# Fitting a minibinder to a Triticinae ubiquitin-like protease domain

The surface covered in this study was a largely hydrophobic stretch of helices and neighboring loops, edged with charged residues, on a ubiquitin-like protease family domain from Triticinae. A 78-residue minibinder lay across it with its first two helices.

Target sequence: MPNGRLSRNVVVAGIDFIKEKVDIHCDNIIMSPTITRRIWEGDFSHREVRKAFAQHGDSKLTLKKFVMFTMYQELTPDDPVDKCGHYYTVCINLRIQRFDVLDYLHWGDDETLRSHAELFIENLKQTWLRHYEGSKVQINDFPIEYVKTAKKGTTRDCGIYLLEYLAKWEGRKLPT

Starting binder: GDGDFEVIRTVARIALEFEVKKLGSLYGEEELERRAKEYAERLIGELEPKFELTSEEDKERLRRIVRALLKEVLEEHR

All structures and outcomes here were computed, not measured, and real binding may differ. A script chose the mutations, and each candidate was built on and compared with the current lead, initially the starting binder.

## V11H/A15V/E46L

V11H/A15V/E46L underperformed badly in silico, yielding no reliable pose. Binder V11 had sat among target G14, F17, I18 and L163, while A15 touched target F17 and E46 formed a salt bridge with target K21. A bulky, polar histidine may have suited that greasy hollow poorly, though its effect was not isolated.

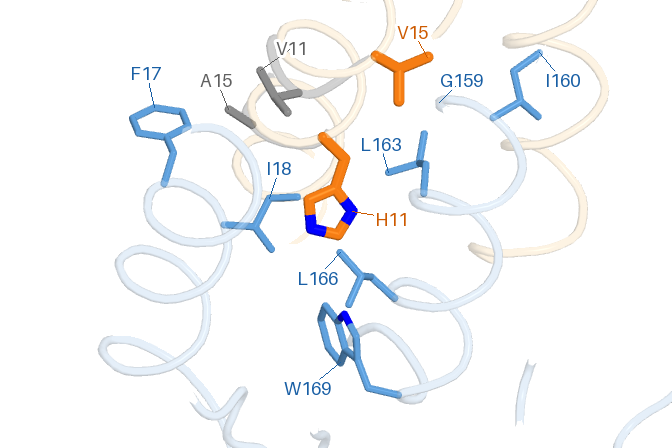
V11H and A15V near target F17, I18 and L163, with old side chains in gray, new ones in orange and target residues in blue. Dashes in these pictures mark polar contacts in a single prediction; the description keeps to bonds found in a majority of the models.

## D4A/S25K/E46M

With D4A/S25K/E46M, the modelled interface improved, and this candidate became the current lead. Binder A4 gave up the aspartate's hydrogen bond to the backbone of target S7 but still touched target V10. M46 lay against target K21 in place of the salt bridge, and K25 made no lasting contact. Elsewhere, binder F18 reached target A167 while some other packing was lost, leaving the source of the gain unclear.

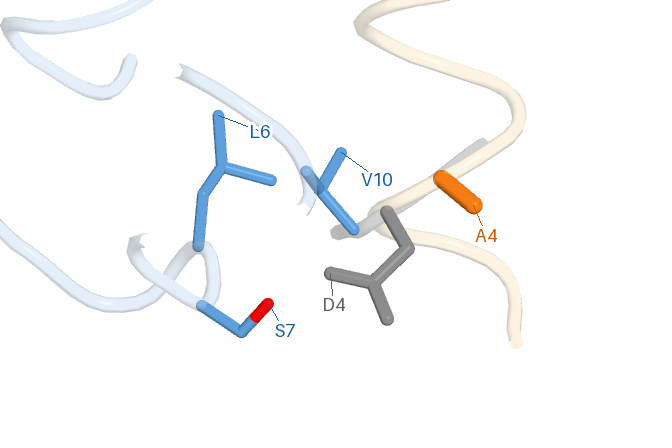
D4A beside target L6, S7 and V10.

## A4N/E6M/V11L

A4N/E6M/V11L was predicted to bind far more weakly. Binder N4 still met target V10, but M6 only grazed target I160, which the glutamate had rested on. L11 kept all of valine's neighbors. Leucine may have crowded the hollow, but the contacts alone did not explain so large a drop.

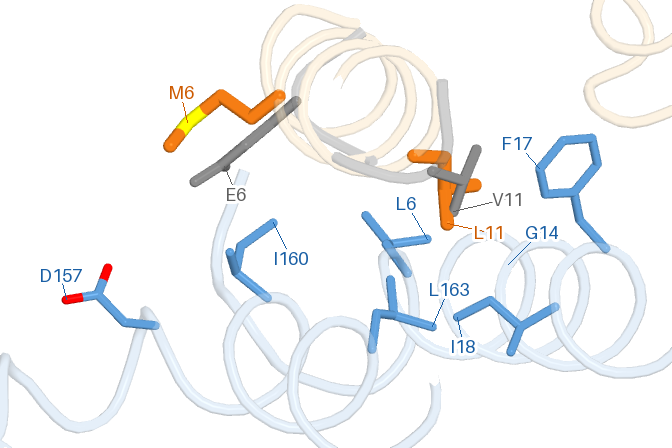
V11L and E6M near target G14, F17, I18, I160 and L163.

## V7I/K22E/K50R

The calculation strongly disfavored V7I/K22E/K50R. Binder I7 left target L6 and picked up target V11 and I160. Reversing the charge at binder position 22 broke its salt bridge with target D23, a plausible cost, whereas R50 preserved lysine's packing on target A13 and F17 and its bridge to target E20.

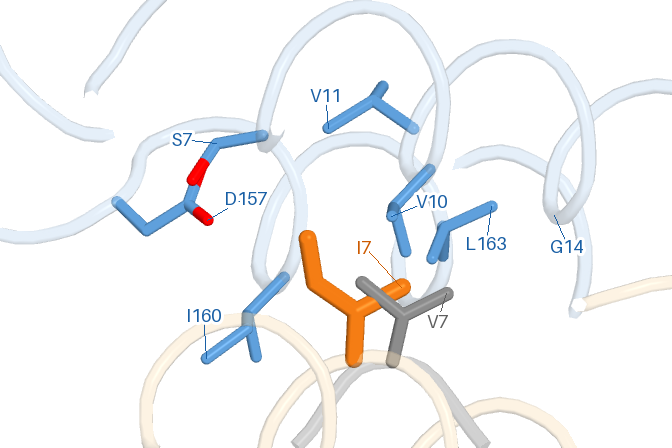
V7I among target V10, V11, I160 and L163.

## V7K/T10L/K50F

V7K/T10L/K50F was predicted to weaken binding sharply, and the model could not place it with confidence. Lysine brought a charge to where binder V7 had met target L6, V10 and L163. Leucine replaced the compact threonine on target I160, and phenylalanine could not pair with target E20. Any of these might have contributed.

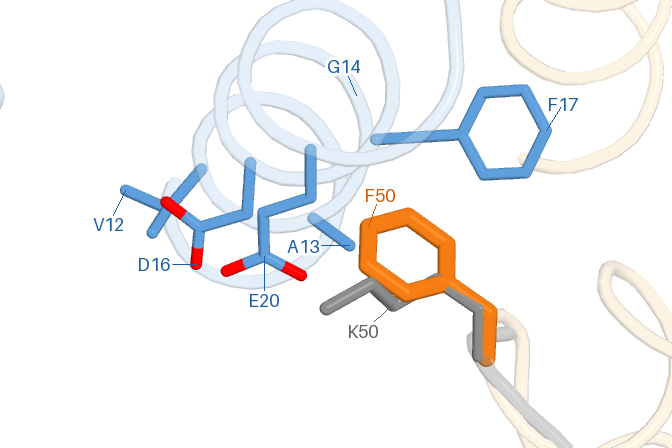
K50F, overlaid on the earlier design's pose, near target A13, F17 and E20.

## A4V/F18L/M46E

A4V/F18L/M46E performed about as well as the current lead in silico and was not kept. Binder V4 stayed on target V10, and E46 restored the bridge to target K21. L18 lost the ring's contacts with target V22, I24 and A167. New contacts, including a hydrogen bond from binder Y39 to target K21, may have compensated.

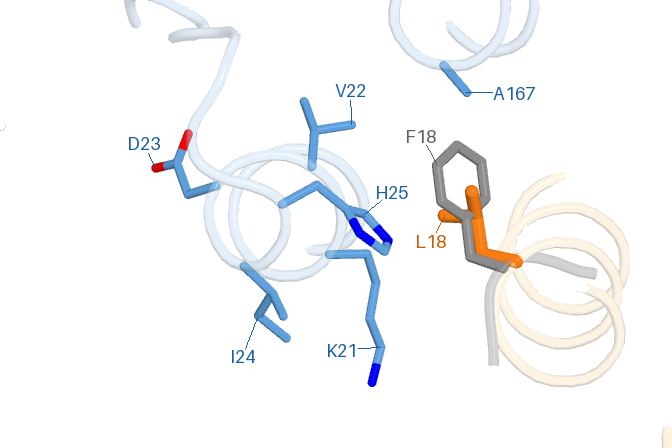
F18L near target V22, I24, H25 and A167.

## K25R/I44V/H77A

K25R/I44V/H77A outperformed the current lead in silico and replaced it. None of these binder positions touched the target consistently, before or after. Binder M46 did gain contact with target F17, so a subtle shift in the binder's helices is possible, but the contacts offered no direct explanation.

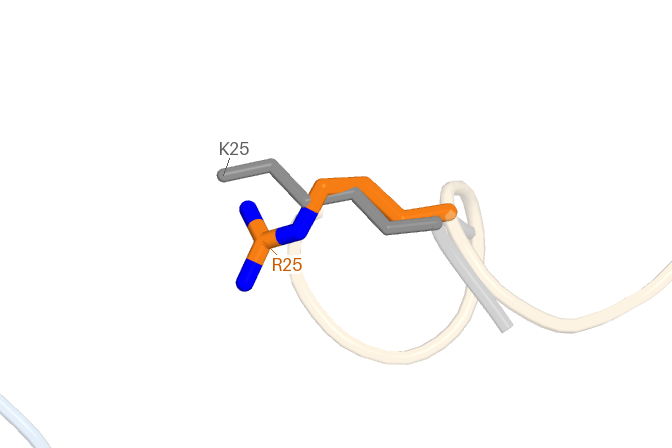
K25R, with no target residue close enough to be drawn.

## V7A/E17I/L47I

V7A/E17I/L47I was heavily disfavored by the calculation, with no dependable pose. Alanine offered less surface than binder V7 had to target L6 and V10, and I17 could not keep the salt bridge to target K168. Isoleucine also changed the shape of binder position 47, which had rested on target F17.

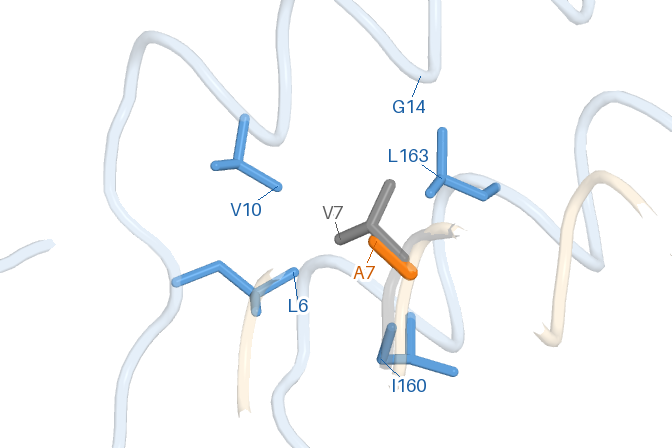
V7A near target L6, V10 and L163.

## A4E/F18Y/R67F

The modelled interface deteriorated with A4E/F18Y/R67F. Binder E4 still touched target V10, and position 67 stayed clear of the target. Y18 hydrogen-bonded to the backbone of target A167 but, among the ring's packing partners, kept only target V22. The bridge from binder E17 to target K168 also disappeared, so the new bond may have come at the expense of fit.

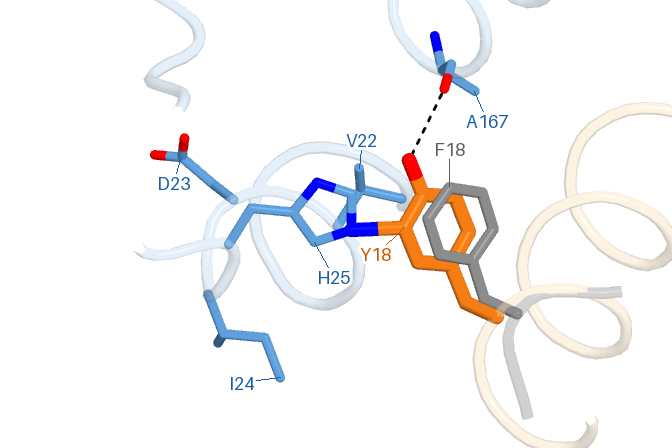
F18Y near target V22, I24 and A167.

## G3D/V7I/T10W

G3D/V7I/T10W was expected to bind much more weakly, and its placement was uncertain. Binder G3 had only brushed target L6, while V7 sat on target L6 and V10, and T10 on target I160. Every replacement was larger, tryptophan especially, suggesting too little room along this part of the first helix.

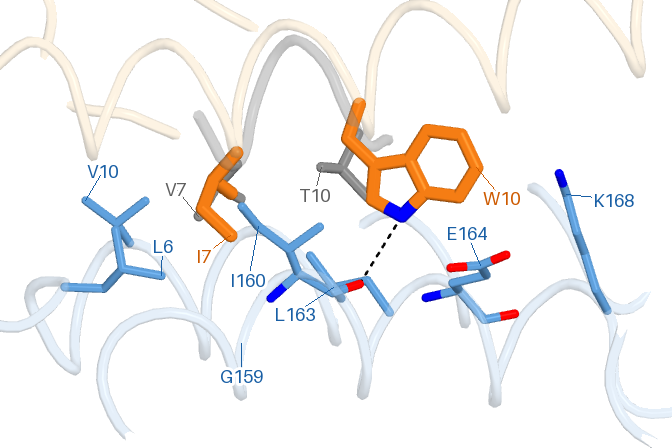
V7I and T10W near target L6, V10, I160 and L163.

## D2T/I14V/F18W

D2T/I14V/F18W fell far behind in silico. Binder position 2 remained off the interface, and V14 kept target A167 while adding target I18. W18, however, lost target V22 and I24 and scarcely reached A167. Binder T10 and V11 also lost packing, and E17 its salt bridge, as though the larger ring had unseated the helix.

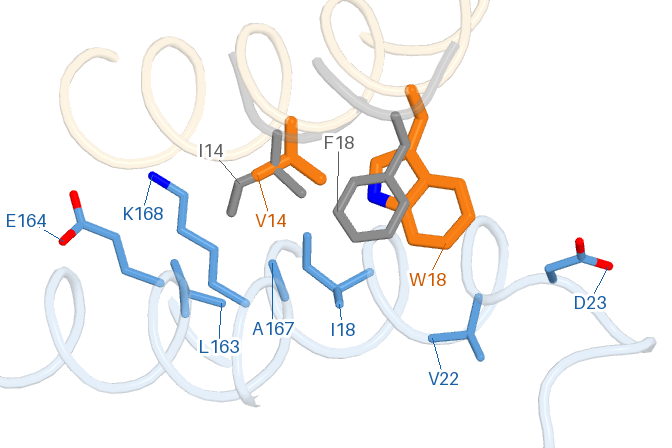
F18W and I14V near target I18, V22 and A167.

## F18L/K22R/L47E

For F18L/K22R/L47E, predicted binding weakened greatly and no trustworthy pose emerged. F18L had appeared earlier without a net cost, and R22 retained the positive charge that had paired with target D23. Suspicion therefore fell mostly on L47E, which put a carboxylate where leucine had covered the ring of target F17.

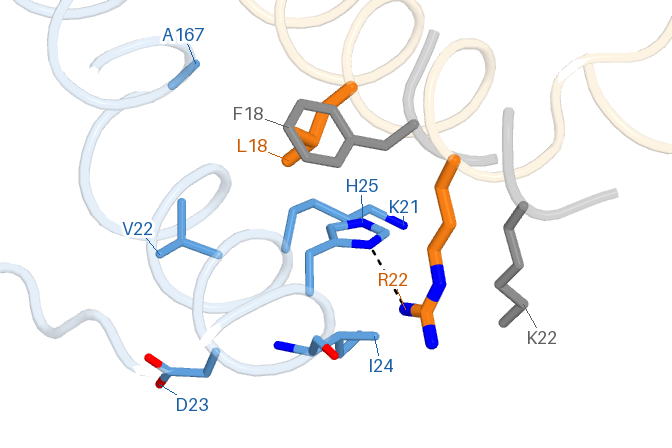
F18L and K22R near target V22, D23, I24 and A167.

## E6N/M46L/K50R

E6N/M46L/K50R left predicted binding essentially unchanged, and the current lead stayed. Binder N6 drew back from target I160, L46 kept target F17 but not K21, and R50 again reproduced lysine's contacts. The bridge from binder K22 to target D23 vanished too, suggesting that its loss alone did not explain the earlier result with K22E.

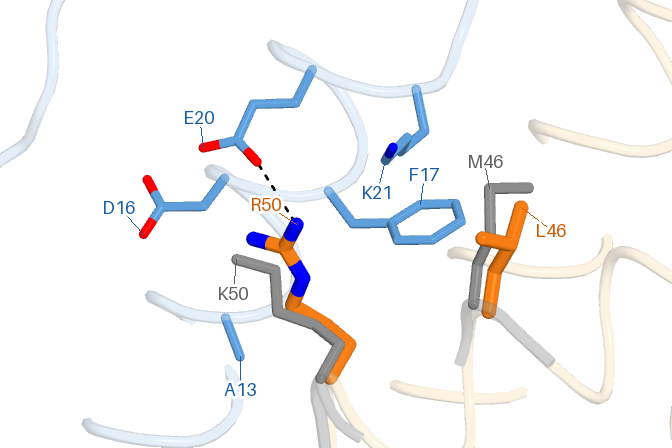
K50R and M46L near target A13, F17, E20 and K21.

## D2N/V11G/A68E

The calculation went strongly against D2N/V11G/A68E. Binder positions 2 and 68 made no sustained contact in either form. G11 abandoned target G14, I18 and L163 and hardly met F17, while binder F18, K22 and F51 also lost contacts. Glycine probably both emptied the hollow and loosened the helix.

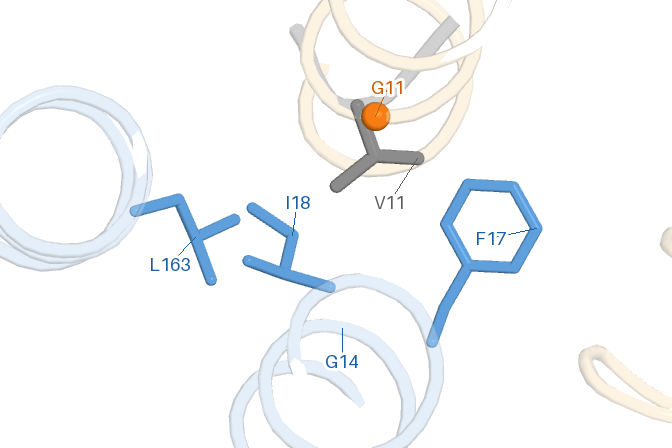
V11G facing target G14, F17, I18 and L163.

## I14Y/E17P/L43F

I14Y/E17P/L43F underperformed by a wide margin in silico and had no convincing pose. Large rings replaced binder I14, which had touched target A167, and L43, which had touched target F17. Proline removed the charge that paired with target K168 and may well have kinked the first helix.

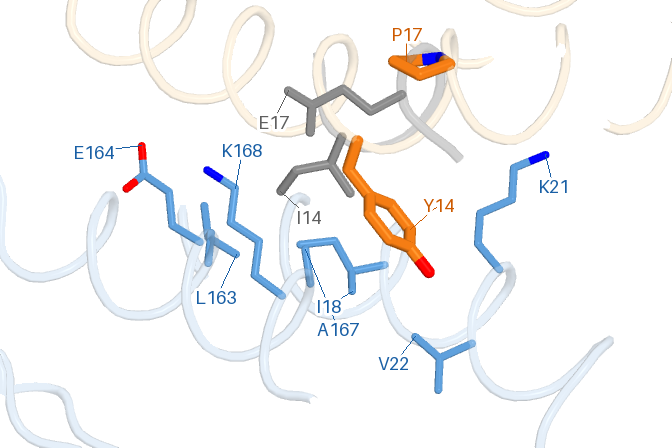
I14Y and E17P near target I18, A167 and K168.

## G3A/E6S/L47H

Under G3A/E6S/L47H, the modelled interface deteriorated severely. Binder A3 made no regular contact, and S6 was barely within reach of target I160. H47 still touched target F17, but the pose shifted, and binder A4, V11 and F18 each lost packing. The more polar ring may have been a poor substitute for leucine.

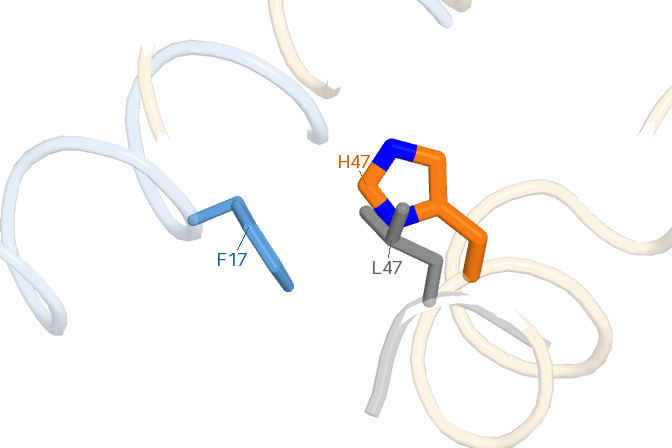
L47H beside target F17.

## What this target wants from a binder

The best design was the K25R/I44V/H77A candidate, which differed from the start by D4A/S25R/I44V/E46M/H77A. It had a confidently modelled interface and was predicted to bind far more tightly than the starting binder.

Final binder: GDGAFEVIRTVARIALEFEVKKLGRLYGEEELERRAKEYAERLVGMLEPKFELTSEEDKERLRRIVRALLKEVLEEAR

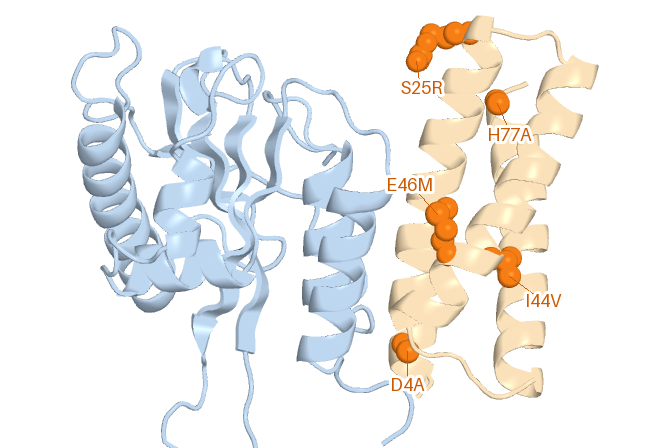
The final complex, with the target in pale blue, the binder in pale orange and side chains that differ from the start as orange spheres.

Because mutations always came in groups, the lessons for single positions are inferences. On the first helix, the predictions favored compact side chains: binder V7 against target L6 and V10, T10 on target I160, and V11 in the hollow of target G14, F17, I18 and L163. Every candidate that altered one of these fared far worse. Further along, binder I14 and F18 covered target A167, with F18 also reaching V22 and I24. Leucine was tolerated at position 18 in one combination, while tyrosine and tryptophan appeared only in disfavored candidates.

On the second helix, the predictions favored hydrophobic cover for target F17 from binder L43, M46 and especially L47, with F51 over target V10, A13 and G14. Position 46 was permissive, accepting methionine, leucine or glutamate.

At the rim, they favored an acid at binder position 17 for target K168 and lysine or arginine at 50 for target E20, while the bridge from binder K22 to target D23 looked more dispensable. They argued against charged or polar groups at the hydrophobic center, extra bulk at binder positions 7, 10 and 11, and glycine or proline in the middle of the first helix.